# Redesigning a minibinder against CyaY, swap by swap

The starting design is a helical minibinder of 94 residues. Its target is CyaY, an iron-sulfur cluster assembly protein from Paraferrimonas. All structures and outcomes here come from computation rather than experiment.

Target sequence: MTDSEFHQVADDFMNRVEHAIDSNELDIDVDRSGNVMTLEFDDGGQLVLNKQEPLHELWLASKLGASHYQYRGDNKDWFDERNQITLDVVLIDMVDKLSGEALDLS

Starting design: SSEEDEAVEKLIKKKKEMIKVLRSMADQVKASKKKKSKKEKLLVEFALWWAKFLMDEIEDLREKHPKFSDEIDELIRELEDILEELEELKEELN

Predicted complex (target, then binder):
């Protein structure tokens, strides 16, 4: 995977998250600056998704925990090899636990 | 086996690269002492969450592969220094 390909698939995922928040009218403030996407919730809690170019990874963190994901081209998803789980599932779970909002990434 | 050892060395190399990313983030916050902005507070918090989880991953790696303990202990020491710096920055900003 090239750096350009990494940014394309990472930006596509971040665009999909932002679109889902907007189209479902979720009460979540989204900020994107360079490699960082921040979700801020009503109580001031935050979830951060960050592009890590040297590793071709997406890094996810909040007060609930942190995890990192590599892109699987065949599945077209972001996968955590250590925990054997997709970024979609973990992100949906974290947003639910941090805000009670139902994020639909389908 | 030598294939197993190569896989572990690749994991260790990856953890080293992750530590370099965290060091860069800590250095970025230290260099930007002009203001206690919301962005600087968030960067410190994010780096702290990550450093704690990376420590857990490295300790698991050490437990599973005691043959590599000397090499992994160097990573743990560097990450402990980063954690201490980040905790001090967090206290300073709050």
């Amino acid at each position: 995977m090239t750096d350009s390909e990494f940014h394309q698939v990472a930006d596509d995922f971040m665009n999909r998250v932002e679109h889902a928040i907007d189209s479902n009218e979720l009460d979540i403030d989204v900020d994107r600056s360079g490699n960082v996407m921040t979700l801020e919730f009503d109580d001031g809690g935050q979830l951060v998704l960050n592009k890590q170019e040297p590793l071709h990874e997406l890094w996810l963190a909040s007060k609930l925990g942190a995890s990192h994901y590599q892109y699987r081209g065949d599945n077209k998803d972001w996968f955590d090899e250590r925990n054997q789980i997709t970024l979609d599932v973990v992100l949906i779970d974290m947003v639910d636990k941090l805000s009670g909002e139902a994020l639909d990434l389908s | 086996s030598s294939e197993e050892d190569e896989a572990v060395e690749k994991l260790i190399k990856k953890k080293k690269e992750m530590i370099k990313v965290l060091r860069s983030m800590a250095d970025q916050v230290k260099a930007s002492k002009k203001k206690k902005s919301k962005k600087e507070k968030l960067l410190v918090e994010f780096a702290l969450w990550w450093a704690k989880f990376l420590m857990d991953e490295i300790e698991d790696l050490r437990e599973k592969h005691p043959k590599f303990s000397d090499e992994i202990d160097e990573l743990i020491r560097e990450l402990e220094d980063i954690l201490e710096e980040l905790e001090e920055l967090k206290e300073e900003l709050n």

Two binder helices lie across the target's β-sheet. The first brings Met18, Val21 and Leu22 against target Trp59. The second lays Leu42, Phe46, Trp49, Trp50 and Phe53 along the strands and an adjoining loop. Around them, binder Lys14, Lys38 and Glu57 form salt bridges with target Glu57, Glu40 and Arg82, respectively.

Each new design is made from the best design so far and compared with it.

## K14E and F53Q

Binder Lys14 pairs with target Glu57, and binder Phe53 rests on target Gly65 and Ala66. Swapping both is predicted to be very harmful, and no reliable pose emerges. Glutamate would face a like charge, while glutamine gives up a nonpolar ring. Either could be responsible.

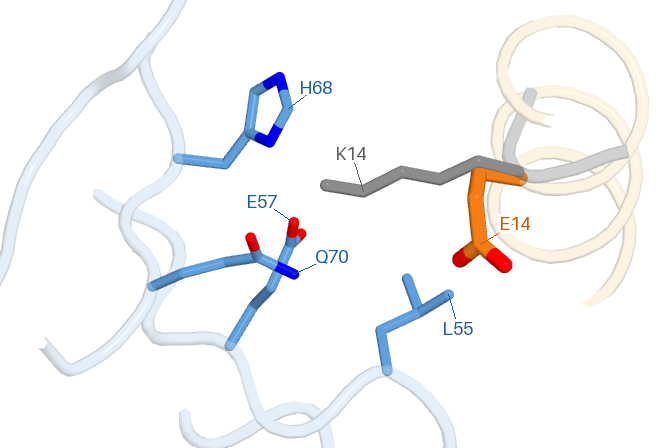
K14E laid onto the earlier pose near target Leu55 and Glu57, with the old side chain gray, the new one orange and target residues blue. Each close-up shows one of several predicted models, with close polar atoms joined by dashes; a bond that most other predictions lack is treated as absent in the text.

## E3A, F46V and W50M

Binder Glu3 has no lasting contact. Phe46 covers target Val48, Asn50 and Ala61, and Trp50 covers target Trp59 and Ala66 through His68. Predicted affinity hardly moves, so the starting design stays. Valine keeps only Val48, and methionine keeps Trp59 and Ala66, suggesting that neither large ring is essential.

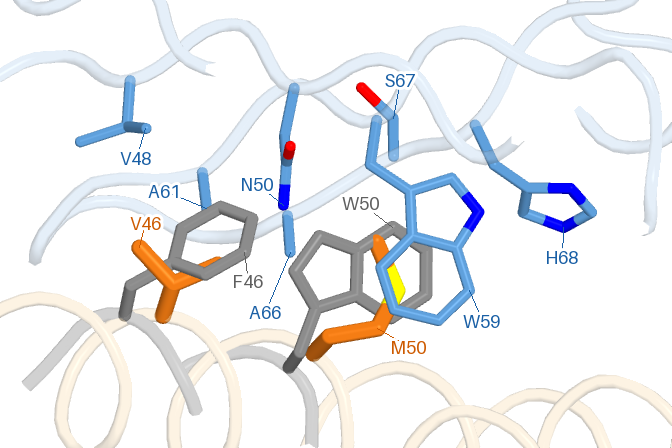
W50M and F46V beside target Val48, Trp59 and Ala66.

## M18R and W49D

Binder Met18 touches target Trp59 and His68, while Trp49 lies over target Ala61, Ser62 and Lys63. Predicted affinity falls steeply, with no dependable placement of the binder. Both swaps put charges at packing positions, where shedding water is probably costly.

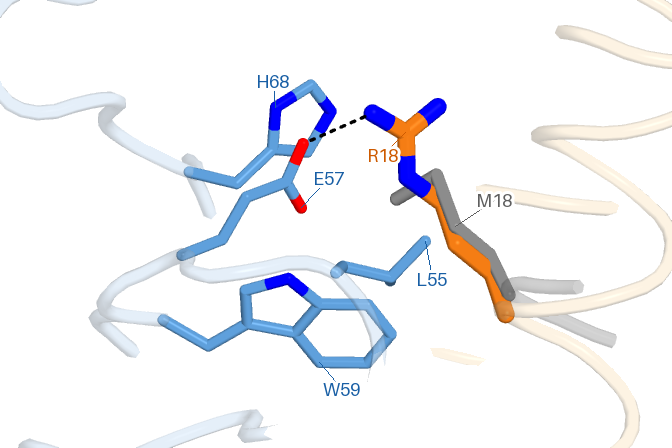
M18R near target Trp59 and His68.

## L22I and K39R

Binder Leu22 leans on target Trp59, and Lys39 grazes target Ser33. The pair is predicted to be harmful. Isoleucine still meets Trp59, binder Met25 joins it, and arginine hydrogen-bonds to Ser33, so the contacts leave the decline unexplained.

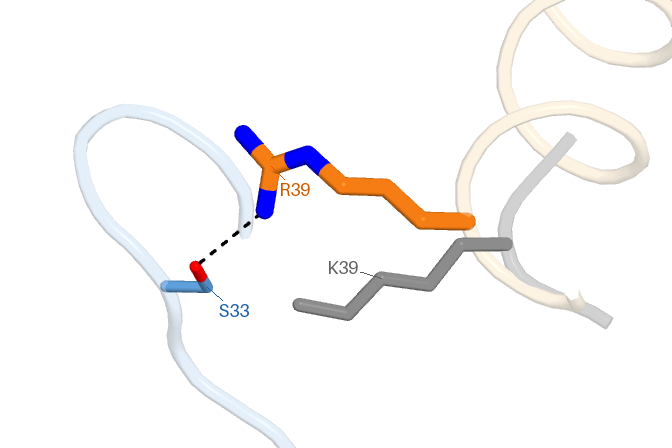
K39R next to target Ser33.

## S32A and L42M

Binder Ser32 sits in a loop without steady target contact, whereas Leu42 nestles against target Thr38 and Val48. Predicted affinity falls. Methionine keeps Val48 but trades Thr38 for Gln46. Leucine's compact, branched shape may fit better, though the loop swap could also contribute.

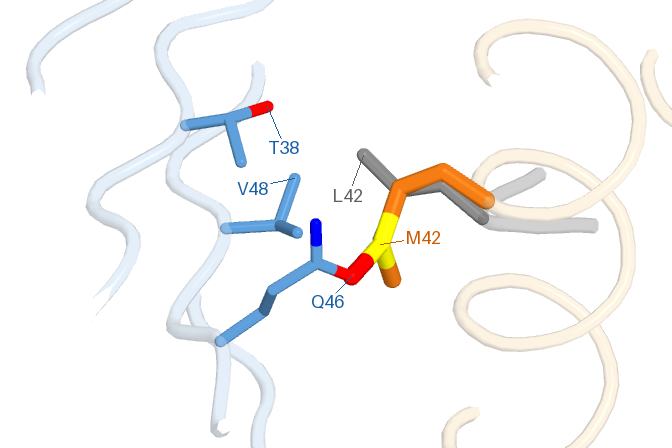
L42M among target Thr38, Gln46 and Val48.

## K39F, L42A and E57M

Binder Lys39 brushes target Ser33, Leu42 covers target Thr38 and Val48, and binder Glu57 bonds with target His68 and Arg82. This combination is predicted to be very harmful and yields no convincing complex. Alanine may leave a gap over the sheet, and the other swaps put greasy side chains beside polar partners.

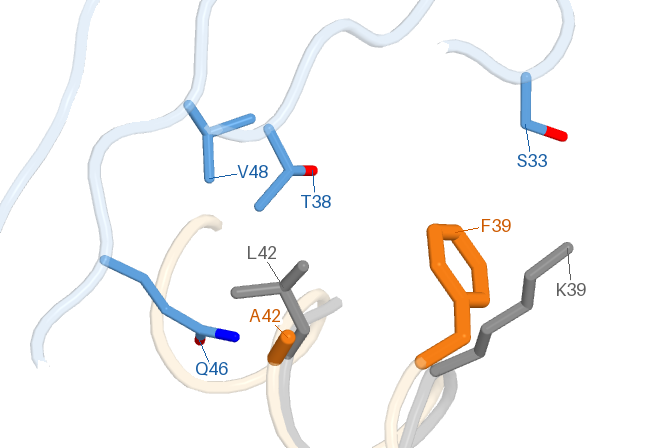
K39F and L42A laid onto the earlier pose near target Ser33, Thr38 and Val48.

## K14R and F46L

Binder Lys14 supplies the salt bridge to target Glu57, and Phe46 spans target Val48, Asn50 and Ala61. Predicted affinity drops sharply. Arginine preserves the bridge, adding packing and a backbone hydrogen bond with target Leu55. Leucine reaches only Val48, but so did the tolerated valine, so contacts alone cannot account for this loss.

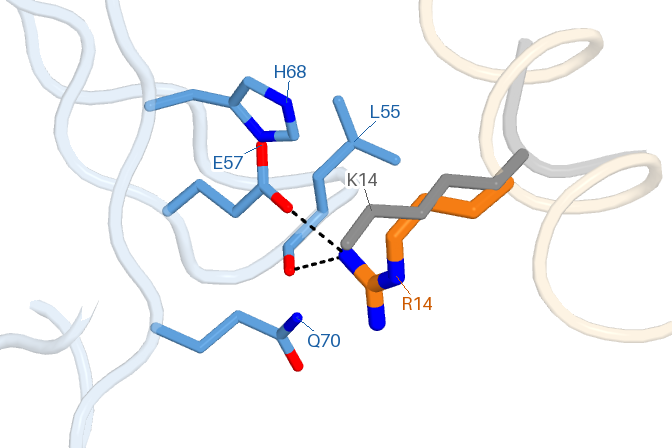
K14R beside target Leu55 and Glu57.

## K38D and F46H

Binder Lys38 pairs with target Glu40, while Phe46 sits on the patch around target Val48. The result is a large fall in predicted affinity. Aspartate loses the salt bridge, and histidine touches only Val48. An acid near Glu40 and a polar ring on a largely nonpolar patch are both plausible liabilities.

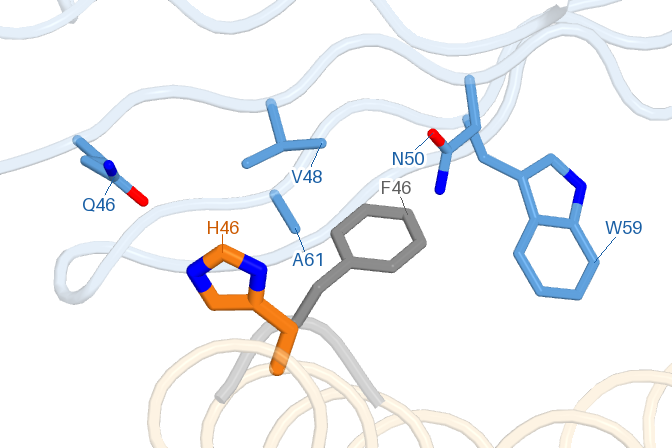
F46H over target Val48, Asn50 and Ala61.

## K14L, M18L and F53M

Binder Lys14 meets target Glu57, Met18 meets target Trp59 and His68, and Phe53 meets target Gly65 and Ala66. Together the swaps are predicted to be very harmful, leaving the pose uncertain. Leucine at 14 cannot form a salt bridge, and leucine at 18 may lack methionine's reach, but their effects cannot be separated.

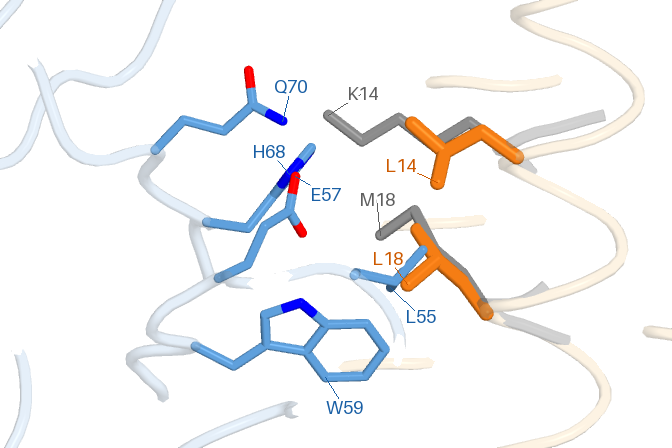
K14L and M18L laid onto the earlier pose near target Glu57, Trp59 and His68.

## W50N and F53L

Binder Trp50 stretches across target Trp59, Ala66, Ser67 and His68, with Phe53 alongside on target Gly65 and Ala66. Predicted affinity rises greatly, and this becomes the best design so far, with both swaps carried forward.

The asparagine touches only Trp59, and the leucine settles on Ala66 and Ser67. Binder Met25 now reaches Trp59, and binder Glu57 adds packing against His68. Removing two bulky neighbours may let the helices seat more comfortably, although neither swap can be credited alone.

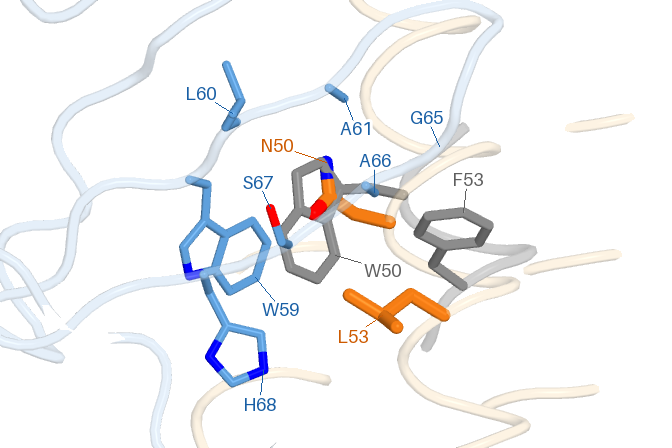
W50N and F53L beside target Trp59, Ala66, Ser67 and His68.

## E17K, V44T and F46V

Binder Glu17 lies against target Pro54 and Leu55, and Val44 has no regular partner. Phe46 now touches target Trp59 as well as Val48, Asn50 and Ala61. The swaps are predicted to be harmless but bring no gain and are not kept. Lysine retains Leu55, and valine retains Val48 and Ala61. A small branched side chain again appears adequate at 46.

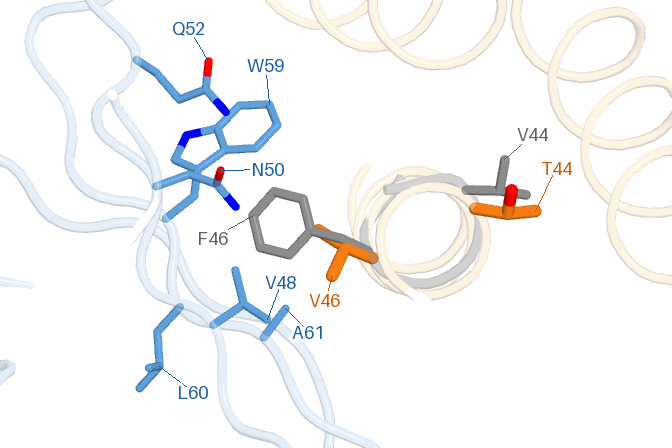
F46V and V44T, with target Val48, Trp59 and Ala61.

## E17D and E57H

Binder Glu17 contacts target Pro54 and Leu55, while binder Glu57 hydrogen-bonds to target His68 and rests against Arg82. Predicted affinity stays about level, and the best design so far stands. The shorter aspartate only skims Leu55. Histidine hydrogen-bonds to Arg82, and binder Asn50 picks up a bond to His68, perhaps compensating for the one lost.

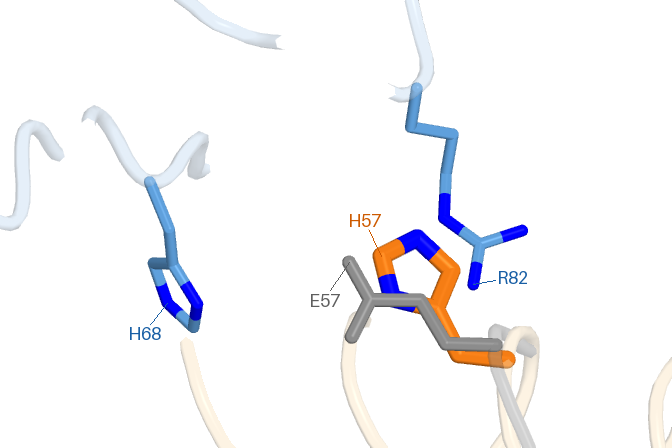
E57H near target His68 and Arg82.

## V21D, F46Y and E57R

Binder Val21 and Phe46 both touch target Trp59, and binder Glu57 sits by target His68 and Arg82. Predicted affinity plunges, and no credible pose is found. Aspartate would press a charge against Trp59, tyrosine adds a hydroxyl to a packed site, and arginine approaches a like charge. This design cannot tell those costs apart.

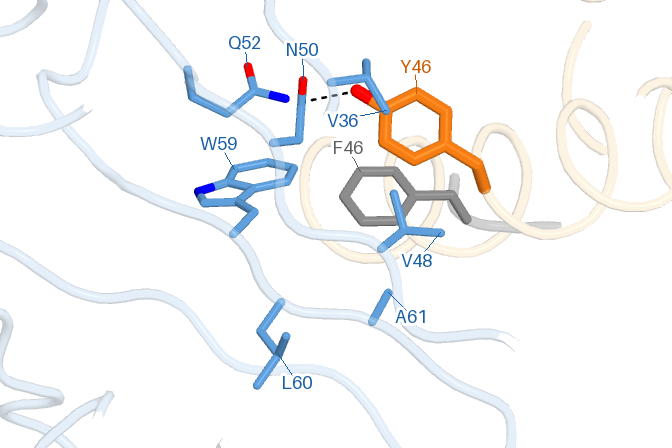
F46Y among target Val48, Asn50, Trp59 and Ala61.

## R23E, L42F and N50F

Binder Arg23 makes no steady contact, Leu42 covers target Thr38, Gln46 and Val48, and binder Asn50 touches target Trp59. This set is predicted to be harmful. Phenylalanine at 42 keeps the same partners, and at 50 it regains those of the original tryptophan. The added bulk may crowd the interface, so more contact need not mean a better fit.

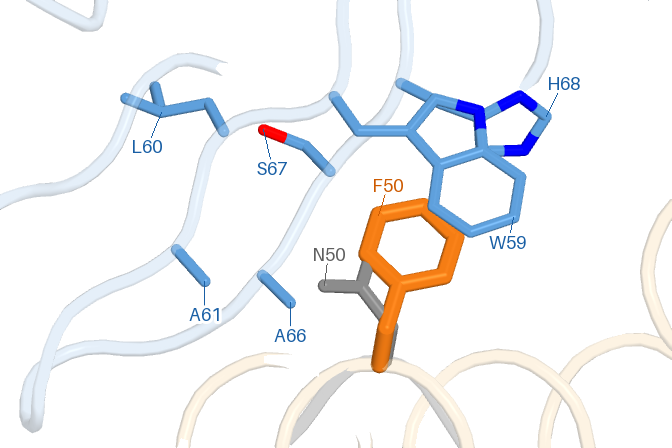
N50F against target Trp59, Ala66, Ser67 and His68.

## V21E, D56Q and E57V

Binder Val21 rests on target Trp59, Asp56 just reaches target Arg82, and binder Glu57 engages target His68 and Arg82. The swaps are predicted to be very harmful, with no trustworthy pose. An acid at 21 is again a suspect, as is removing both acids near Arg82.

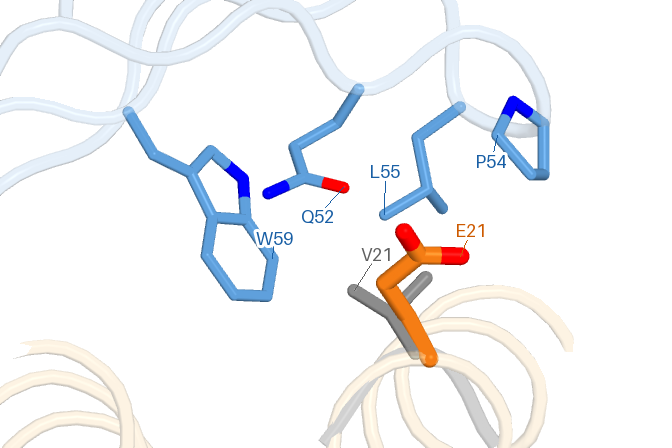
V21E laid onto the earlier pose near target Leu55 and Trp59.

## V21A and E57R

Binder Val21 contacts target Trp59, and binder Glu57 contacts target His68 and Arg82. Predicted affinity is essentially unchanged, so neither swap is kept. Alanine still touches Trp59, and arginine lies against Arg82 despite their like charges. That tolerance points toward V21D or F46Y as the problem in the earlier design containing E57R.

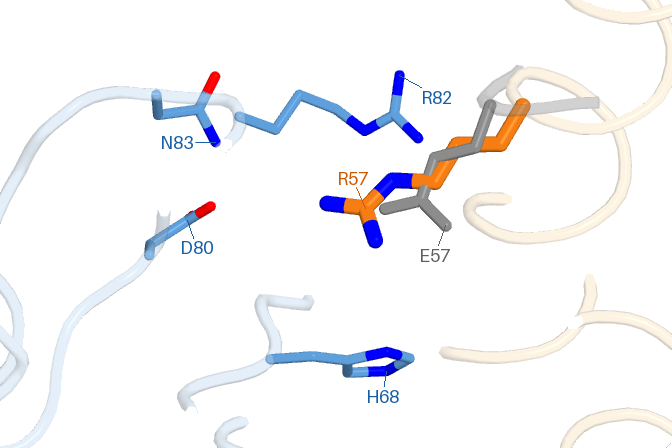
E57R beside target His68 and Arg82.

## V21I, E63K and E71D

Binder Val21 touches only target Trp59, while Glu63 and Glu71 have no steady target partners. The combination is predicted to be helpful and becomes the best design so far, with all three swaps retained.

Isoleucine extends to target Gln52 and Leu55 while holding Trp59. Binder Asn50 and Leu53 gain contact with target His68, though binder Glu57 loses its hydrogen bond there, and Leu22 and Met25 leave Trp59. Fuller packing at 21 is the likeliest explanation, but the swaps away from the interface could contribute.

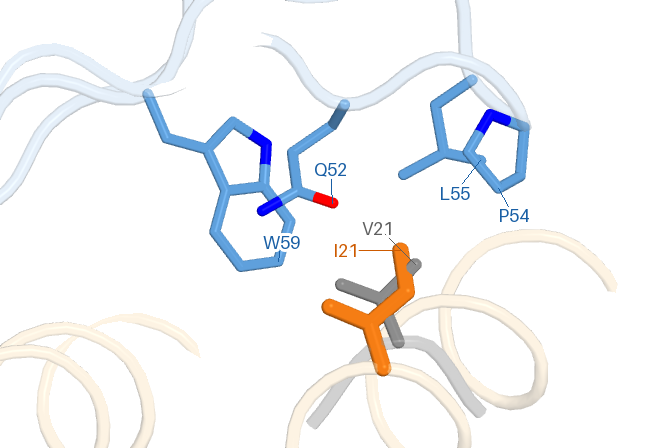
V21I among target Gln52, Pro54, Leu55 and Trp59.

## E17I, E40A and L53G

Binder Glu17 touches target Pro54 and Leu55, binder Glu40 has no lasting contact, and Leu53 covers target Ala66 through His68. The swaps are predicted to be harmless, without improving on the best design so far. The new isoleucine keeps Leu55, while glycine loses contact entirely. Gains elsewhere, including binder Ile21 reaching Pro54 and Lys39 bonding to target Ser33, may offset that loss.

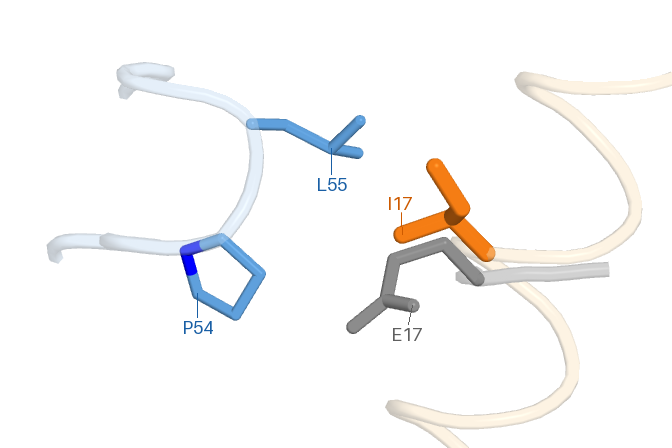
E17I next to target Pro54 and Leu55.

## K38N, W49N and L53Q

Binder Lys38 bridges to target Glu40, Trp49 covers target Ala61 through Lys63, and Leu53 covers target Ala66 through His68. Predicted affinity falls a long way. The salt bridge disappears, asparagine at 49 offers only a hydrogen bond to the backbone of Ser62, and glutamine keeps only Ala66. That bond is probably a poor substitute for tryptophan's broad surface.

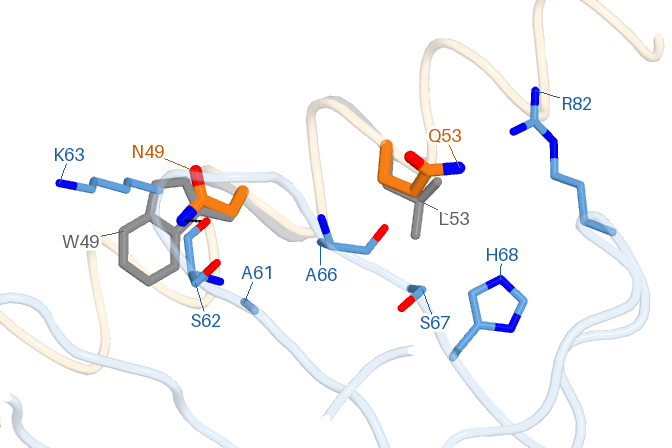
W49N and L53Q near target Ser62, Lys63 and Ala66.

## The final design

The best design overall carries V21I, W50N, F53L, E63K and E71D. Its predicted affinity is far above that of the start, and its interface is modelled with confidence.

Final sequence: SSEEDEAVEKLIKKKKEMIKILRSMADQVKASKKKKSKKEKLLVEFALWNAKLLMDEIEDLRKKHPKFSDDIDELIRELEDILEELEELKEELN

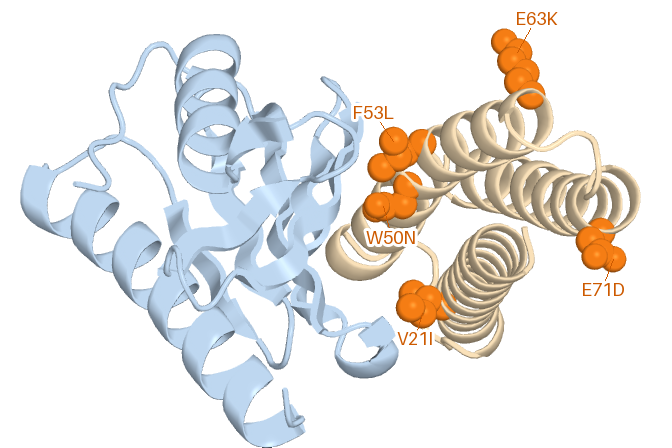
The final complex, with the target pale blue, the binder pale orange and side chains that differ from the start as orange spheres.

## What CyaY wants from a binder

The predictions favor nonpolar packing around target Trp59 and Val48. Binder Met18 and Ile21 serve the former, Leu42 and Phe46 the latter, and Trp49 covers target Ala61 through Lys63. Valine is tolerated at 46 and alanine at 21.

Near target Ala66 through His68, they favor modest side chains: binder Asn50, which hydrogen-bonds to His68, together with Leu53. At the edges, they favor binder Lys14 and Lys38 opposite target Glu57 and Glu40. Binder Asp60 pairs with target Arg82 in the final model, while binder positions 17 and 57 accept varied chemistry.

The predictions argue against acids at binder position 21, polar or charged replacements for Trp49, and renewed bulk at 50. Every design that changes Lys14, Met18, Lys38 or Leu42 also has lower predicted affinity. Because swaps always come in groups, these preferences remain inferences about the individual positions.